Shaping a nanobody against a PqqD family protein

A tyrosine on a beta strand marks this site on a PqqD family protein from a Verrucomicrobiota bacterium. Further strands lie beside it, with a helix nearby. The binder is a nanobody, a single antibody domain with three variable loops, CDR1 to CDR3.

Target: MTMDSIVVAGNDQVTTDLDGETIGLQMANGIYFNLNPVGTSVWKLIQEPRKVRRIYEELINEYTVQPEVCERDLLALLQQLAEAQLVIVES

Starting nanobody: QVQLQESGGGSVQAGGSLTLSCAASGYTSSIAIMGWFRQAPGKENEGVAAIILRSGSTTYADSVKGRFTISRDNAKDTVYLRMNSLKPEDTAIYYCASWQYTPGPLSGPKYWGQGTQVTVSS

Backbone model:
Amino acid sequence: MTMDSIVVAGNDQVTTDLDGETIGLQMANGIYFNLNPVGTSVWKLIQEPRKVRRIYEELINEYTVQPEVCERDLLALLQQLAEAQLVIVES
Amino acid sequence: QVQLQESGGGSVQAGGSLTLSCAASGYTSSIAIMGWFRQAPGKENEGVAAIILRSGSTTYADSVKGRFTISRDNAKDTVYLRMNSLKPEDTAIYYCASWQYTPGPLSGPKYWGQGTQVTVSS
């Protein structure tokens, strides 16, 4: 997973917004997931294919975070979601 | 701390219908999602349908879309699986399962019912 990767949410998740956070289920693997407000913003952006760098740019503009912390945490989140098959890495 | 009890299984001819119920008891406020899995002889557990209790949002396995409907009773901590147009390949033990709210980002089902047999004869 790199800043030049393209990512998109996988298929067959059901989700609900709860007070700015997201809960959901991927039925194919029985995995429940819970995303905090920043993770919810990421999840909404990847409902269509997105370059990670573009996601990063949106987060930096929307939240008060240090650039190196944002990049590290974004890549870690996307890697975790990809390992659980909730996110597809297209390139 | 949560108990799940299935009912409504039985035998039916192909093309028939059955409705399964799953009643939750105990600390039911901790339940985020309820759903159904099934296991046919010699096969792995297969997810069938699930519902997010707070929103009513549902998801289904491709093999049952259009035939099965999951619903909830807001007053009773109970979910239902209405199964229409049943096929012999739907024959399985059906298990109710629950997913609990957790602070961690990923988890599987925490509680399971004992299972109810559905048999569909041709």

Every structure and every effect on binding described here is computed, not measured. Numbering runs sequentially along each chain, not by an antibody scheme. Mutations are always in the nanobody, and each design is compared with the template, the best design so far.

1. Problem: What does I33V+S55A do in CDR1 and CDR2? Solution: The pair is predicted to be tolerated, and the template stays. Valine keeps isoleucine's contacts with target Leu25 and Tyr32. Alanine still touches target Thr16 but lacks serine's hydrogen bond to it, a loss perhaps offset by a new salt bridge from nanobody Arg54 to target Asp19.

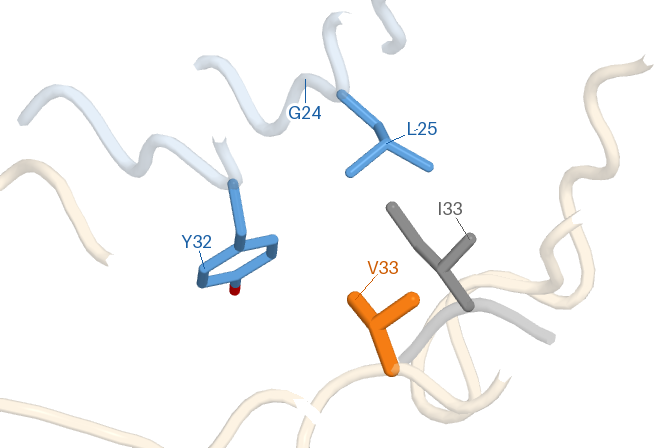
I33V near target Leu25 and Tyr32, with the old side chain gray, the new one orange and target residues blue. These views use one predicted model apiece and draw its polar contacts as dashes; the description keeps to bonds found in a majority of the models.

2. Problem: How does CDR2 take S55F+S57M? Solution: The prediction is that they are damaging. Ser55 hydrogen-bonds to target Thr16 in the template, while Ser57 grazes that strand. The variant cannot be placed reliably, so crowding by the larger side chains is only a guess.

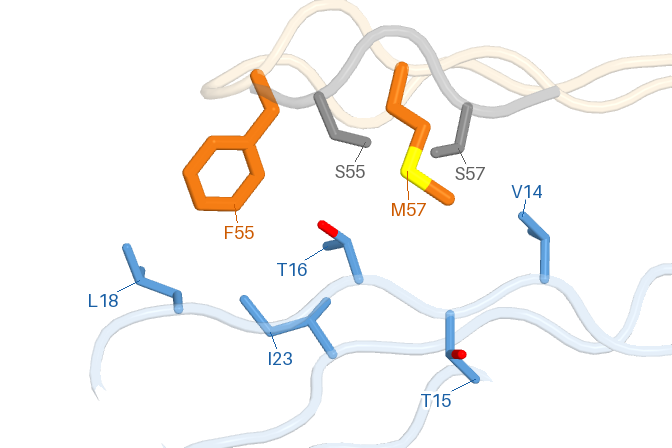
S55F+S57M near target Val14, Thr15 and Thr16.

3. Problem: What follows from A32Q+A50L, in CDR1 and CDR2? Solution: This design is predicted to be severely damaging. The original alanines rest against target Tyr32 and Met27 respectively. No trustworthy complex emerges with their replacements, which may need more room than there is.

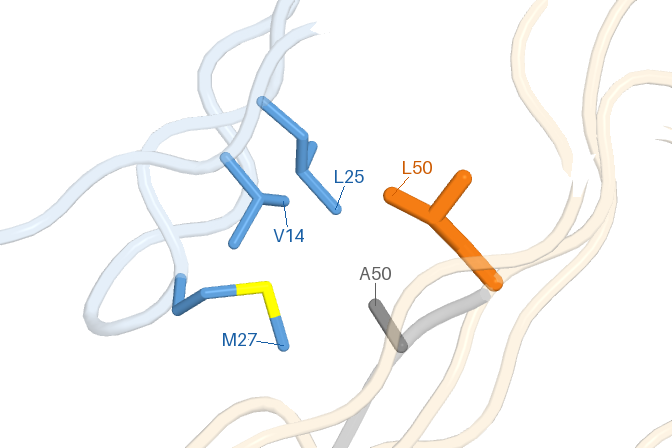
A50L near target Val14, Leu25 and Met27.

4. Problem: What about I52R alone, in CDR2? Solution: It is predicted to be highly damaging. Ile52 lies across target Val14, Thr15 and Thr16. The variant's placement is uncertain, but a long, charged arginine probably suits this uncharged stretch poorly.

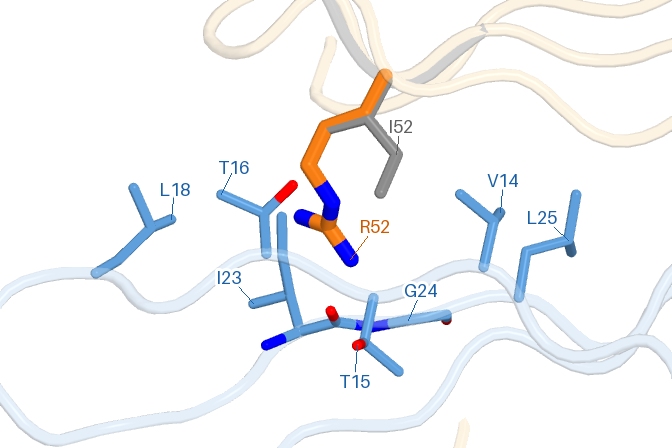
I52R laid onto the earlier pose, near target Val14, Thr15 and Thr16.

5. Problem: How does T59A affect CDR2? Solution: The mutation is predicted to be tolerated, though it is not kept. Alanine touches target Val14 and Met27 just as threonine does, suggesting that the hydroxyl adds little beside these nonpolar residues.

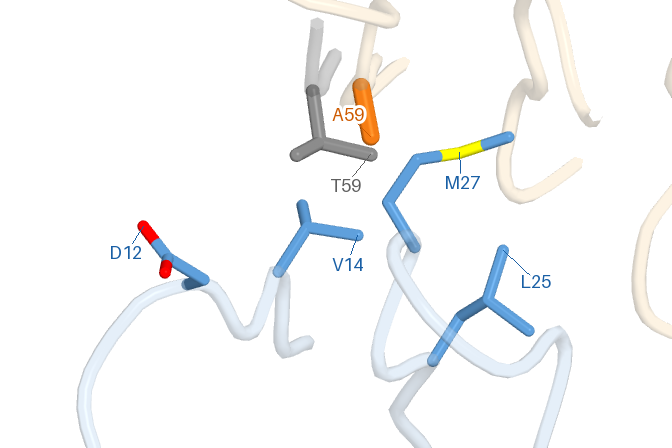
T59A near target Val14 and Met27.

6. Problem: What comes of A32T+S107N, in CDR1 and CDR3? Solution: Together they are predicted to be damaging. Threonine only brushes target Tyr32, and the backbone hydrogen bond to that tyrosine passes from nanobody position 107 to Leu106. Nanobody Pro105 loses its backbone bond to target Asn34, and Leu106 leaves target Phe33. CDR3 seems to slip along the strand.

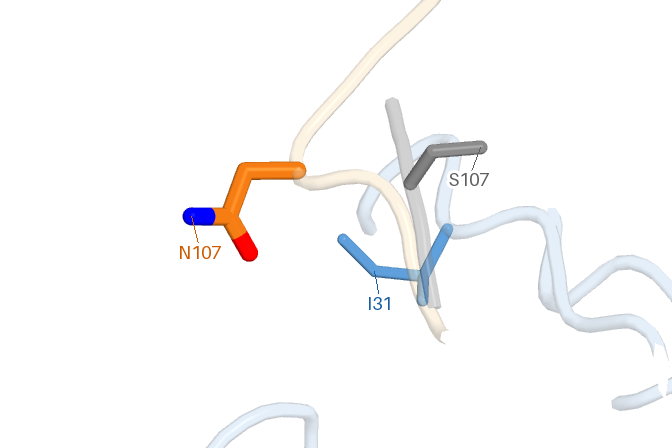
S107N near target Ile31, with the old binder laid onto the new pose.

7. Problem: How does A32L+A50Y fare in CDR1 and CDR2? Solution: A damaging effect is predicted. Bulkier residues again replace the alanines facing target Tyr32 and Met27, and no dependable pose results. Either mutation could be responsible.

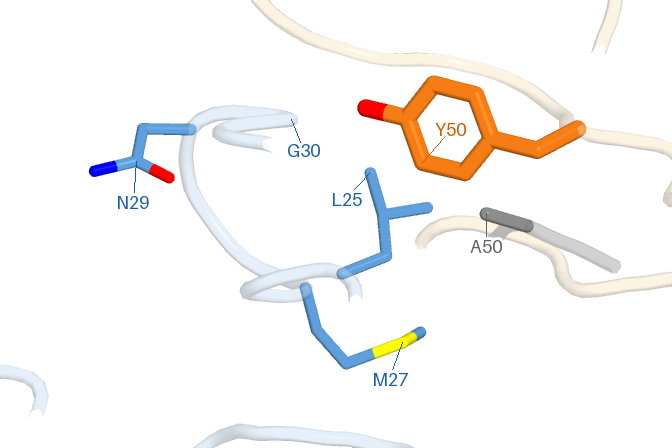
A50Y near target Leu25, Met27 and Gly30.

8. Problem: What does T102Y do in CDR3? Solution: It is predicted to be tolerated, leaving the template unchanged. The position's backbone-mediated hydrogen bond switches from target Asn34 to Tyr32, and the new ring finds no notable packing.

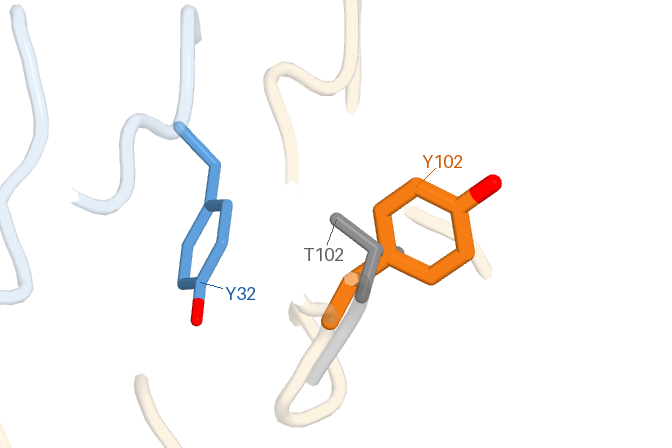
T102Y near target Tyr32.

9. Problem: And T102A+L106V, both in CDR3? Solution: This pair is predicted to be advantageous and becomes the template. Ala102 trades the hydrogen bond to target Asn34 for one to Tyr32, which it also packs against. Val106 gives up leucine's contacts with target Ile31, Phe33 and Ala84 to lie against Tyr32 and pair with its backbone. Nanobody Pro105 and Ser107 lose their backbone bonds, while Gly108 gains one to target Gly30. The loop apparently finds a better alignment, though design 6 shows that a shift alone need not help.

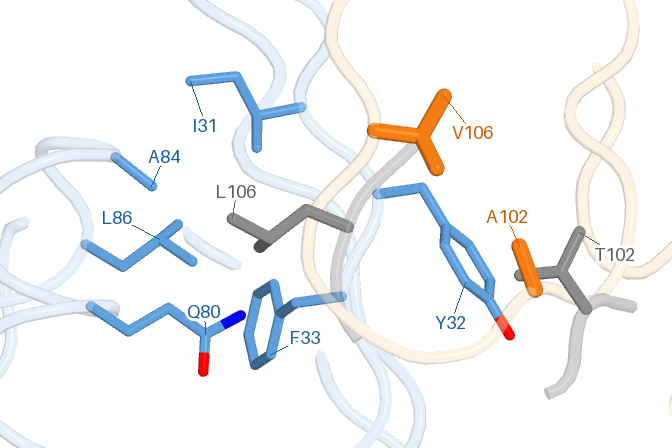
T102A+L106V near target Ile31, Tyr32, Phe33 and Ala84.

10. Problem: What happens with I33Y+V106Y, in CDR1 and CDR3? Solution: The pair is predicted to be very damaging. Both original residues press on target Tyr32, with Ile33 also reaching Leu25. Added rings may overcrowd that spot, but the complex is too uncertain to tell.

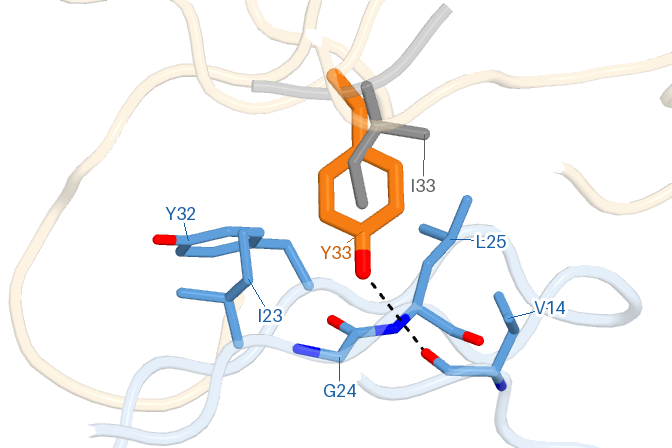
I33Y near target Ile23, Leu25 and Tyr32.

11. Problem: How does CDR3 respond to P105A+S107F? Solution: The combination is predicted to be damaging. Ala105 forms a backbone bond with target Asn34 but abandons proline's packing on Gln80, Ala84 and Leu86. Phe107, replacing a barely engaged serine, takes over Val106's contacts with target Tyr32. The loop appears to slide back toward its starting alignment.

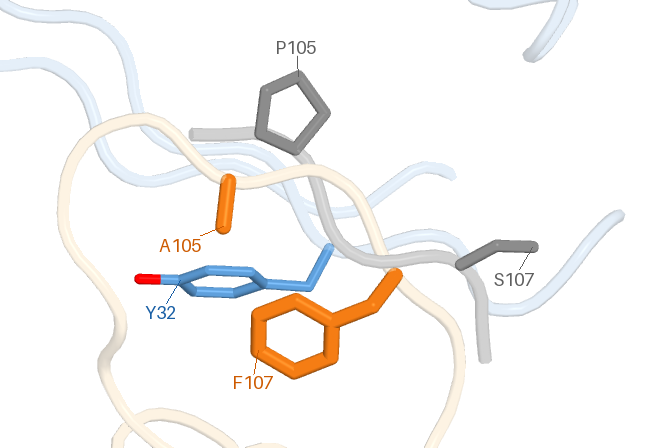
P105A+S107F near target Tyr32, with the old binder laid onto the new pose.

12. Problem: What is the effect of A32M+S55D, in CDR1 and CDR2? Solution: It is predicted to be damaging. Methionine packs on target Ile23 and Tyr32, which alanine now only skims. Aspartate retains the hydrogen bond to target Thr16 but loses serine's packing. Shielding its charge from water may be costly, though the contacts do not settle this.

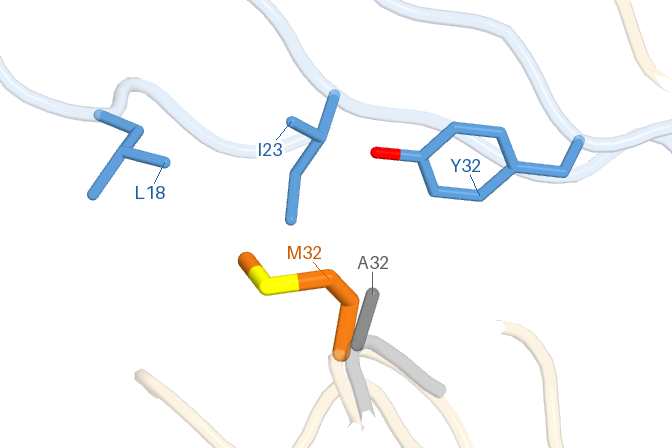
A32M near target Leu18, Ile23 and Tyr32.

13. Problem: What about S55V+Y101F, in CDR2 and CDR3? Solution: These mutations are predicted to be damaging together. Phe101 adds target Leu18 to tyrosine's contact with Ile23, while Val55 touches target Thr16 without hydrogen bonding. Design 1 tolerates losing that bond, so valine's bulk or the missing tyrosine hydroxyl may matter too.

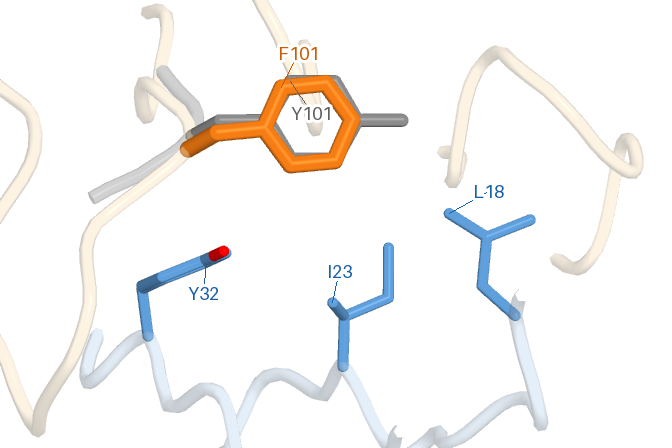
Y101F near target Leu18, Ile23 and Tyr32.

14. Problem: What does P105I do on its own in CDR3? Solution: It is predicted to be strongly advantageous and is carried forward. Isoleucine keeps proline's contacts with target Ala84 and Leu86, though not Gln80. Nanobody Gly104 gains a backbone bond with target Asn34, while Ala102 stops packing on Tyr32. Isoleucine plausibly fills this hydrophobic patch better, and removing proline's ring may let the backbone settle.

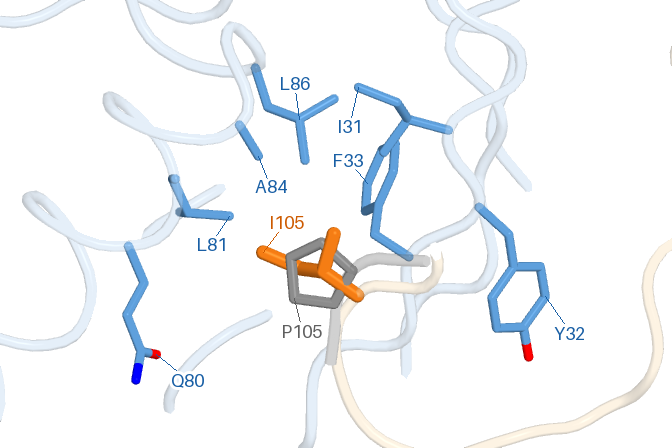
P105I near target Phe33, Gln80, Ala84 and Leu86.

15. Problem: How does A32F+Y101I play out in CDR1 and CDR3? Solution: The predicted result is damaging. Phe32 reaches target Thr16, Leu18 and Ile23, but Ile101 loses tyrosine's firm contact with Ile23. Nanobody Arg54 and Ser55 also let go of target Leu18 and Thr16, suggesting that the new ring displaces CDR2.

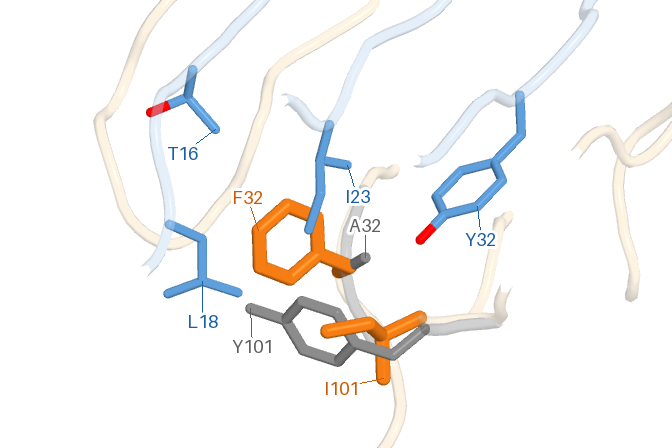
A32F+Y101I near target Thr16, Leu18, Ile23 and Tyr32.

16. Problem: What results from S57Q+I105V, in CDR2 and CDR3? Solution: The design is predicted to be damaging. Glutamine, like serine, hardly meets target Val14 through Thr16. Valine, a carbon short of isoleucine, only grazes target Ala84 and Leu86, so an underfilled patch is the likelier cause.

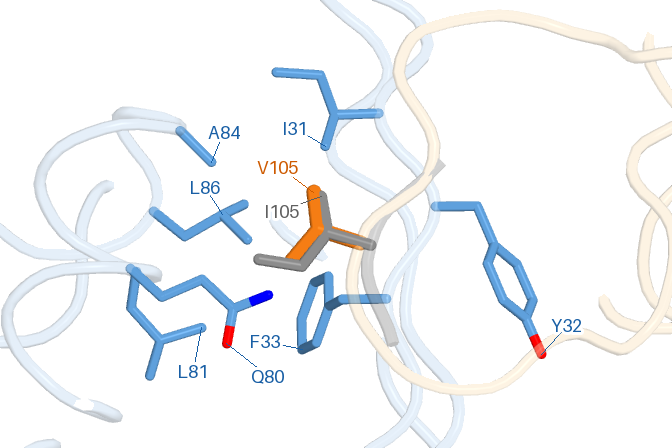
I105V near target Phe33, Leu81, Ala84 and Leu86.

17. Problem: What does S57I+S107Y bring to CDR2 and CDR3? Solution: The pair is predicted to be advantageous and joins the template. Both serines make little contact, whereas Ile57 packs on target Val14 and Tyr107 on target Ile31 and Ala84. Covering more nonpolar surface probably helps, although the credit cannot be divided.

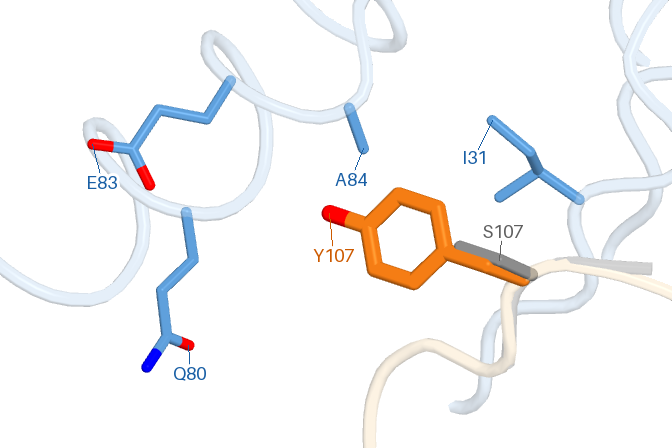
S107Y near target Ile31, Gln80, Glu83 and Ala84.

18. Problem: How does I33P+Y107F fare in CDR1 and CDR3? Solution: It is predicted to be severely damaging. Pro33 still touches target Leu25 and Tyr32, and Phe107 still touches target Ile31 and Ala84. Nanobody Ile52, however, moves from target Val14, Thr15 and Thr16 to Ile23. Proline may distort the neighboring loops, but the lost tyrosine hydroxyl could also contribute.

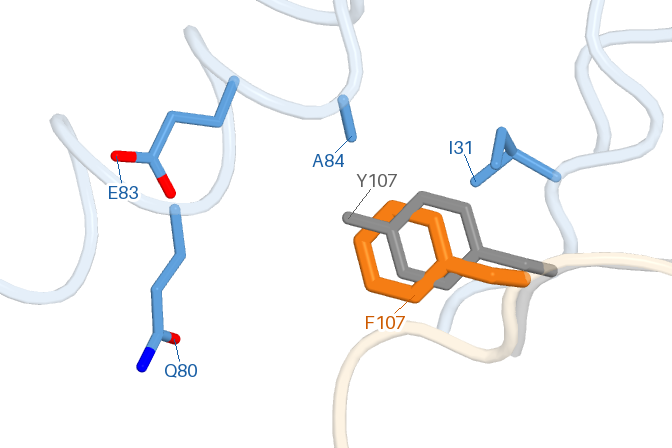
Y107F near target Ile31, Gln80, Glu83 and Ala84.

The best design overall is design 17, carrying S57I+T102A+P105I+L106V+S107Y. Its interface is modelled with confidence, and it is predicted to bind far better than the starting nanobody.

Final nanobody: QVQLQESGGGSVQAGGSLTLSCAASGYTSSIAIMGWFRQAPGKENEGVAAIILRSGITTYADSVKGRFTISRDNAKDTVYLRMNSLKPEDTAIYYCASWQYAPGIVYGPKYWGQGTQVTVSS

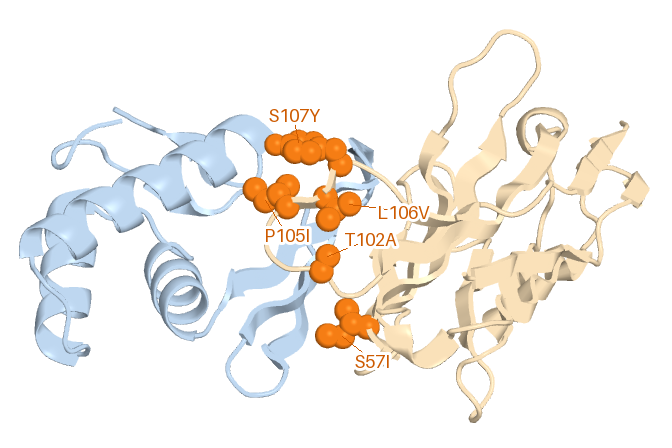
The final complex, with the target pale blue, the nanobody pale orange and side chains that differ from the start as orange spheres.

For this target, the predictions favor a CDR3 that pairs with the strand around Tyr32. Nanobody Gly104, Val106 and Gly108 bond backbone to backbone with target Asn34, Tyr32 and Gly30 respectively, while Ile33, Trp99 and Val106 surround the tyrosine. Isoleucine at 105, which in the final model meets target Gln80, Leu81 and Ala84, gives the clearest single gain. Beside it, tyrosine at 107 covers target Ile31 and Ala84.

In CDR2, the predictions favor isoleucine at 52 and 57 against target Val14 and a small residue at 55 beside target Thr16. Positions 59 and 102 have some latitude. Arginine at 52 is best avoided. On the weaker evidence of paired mutations, so are larger residues at 32, 50 and 55, tyrosine or proline at 33, tyrosine at 106, replacements for Tyr101, and anything smaller than isoleucine at 105.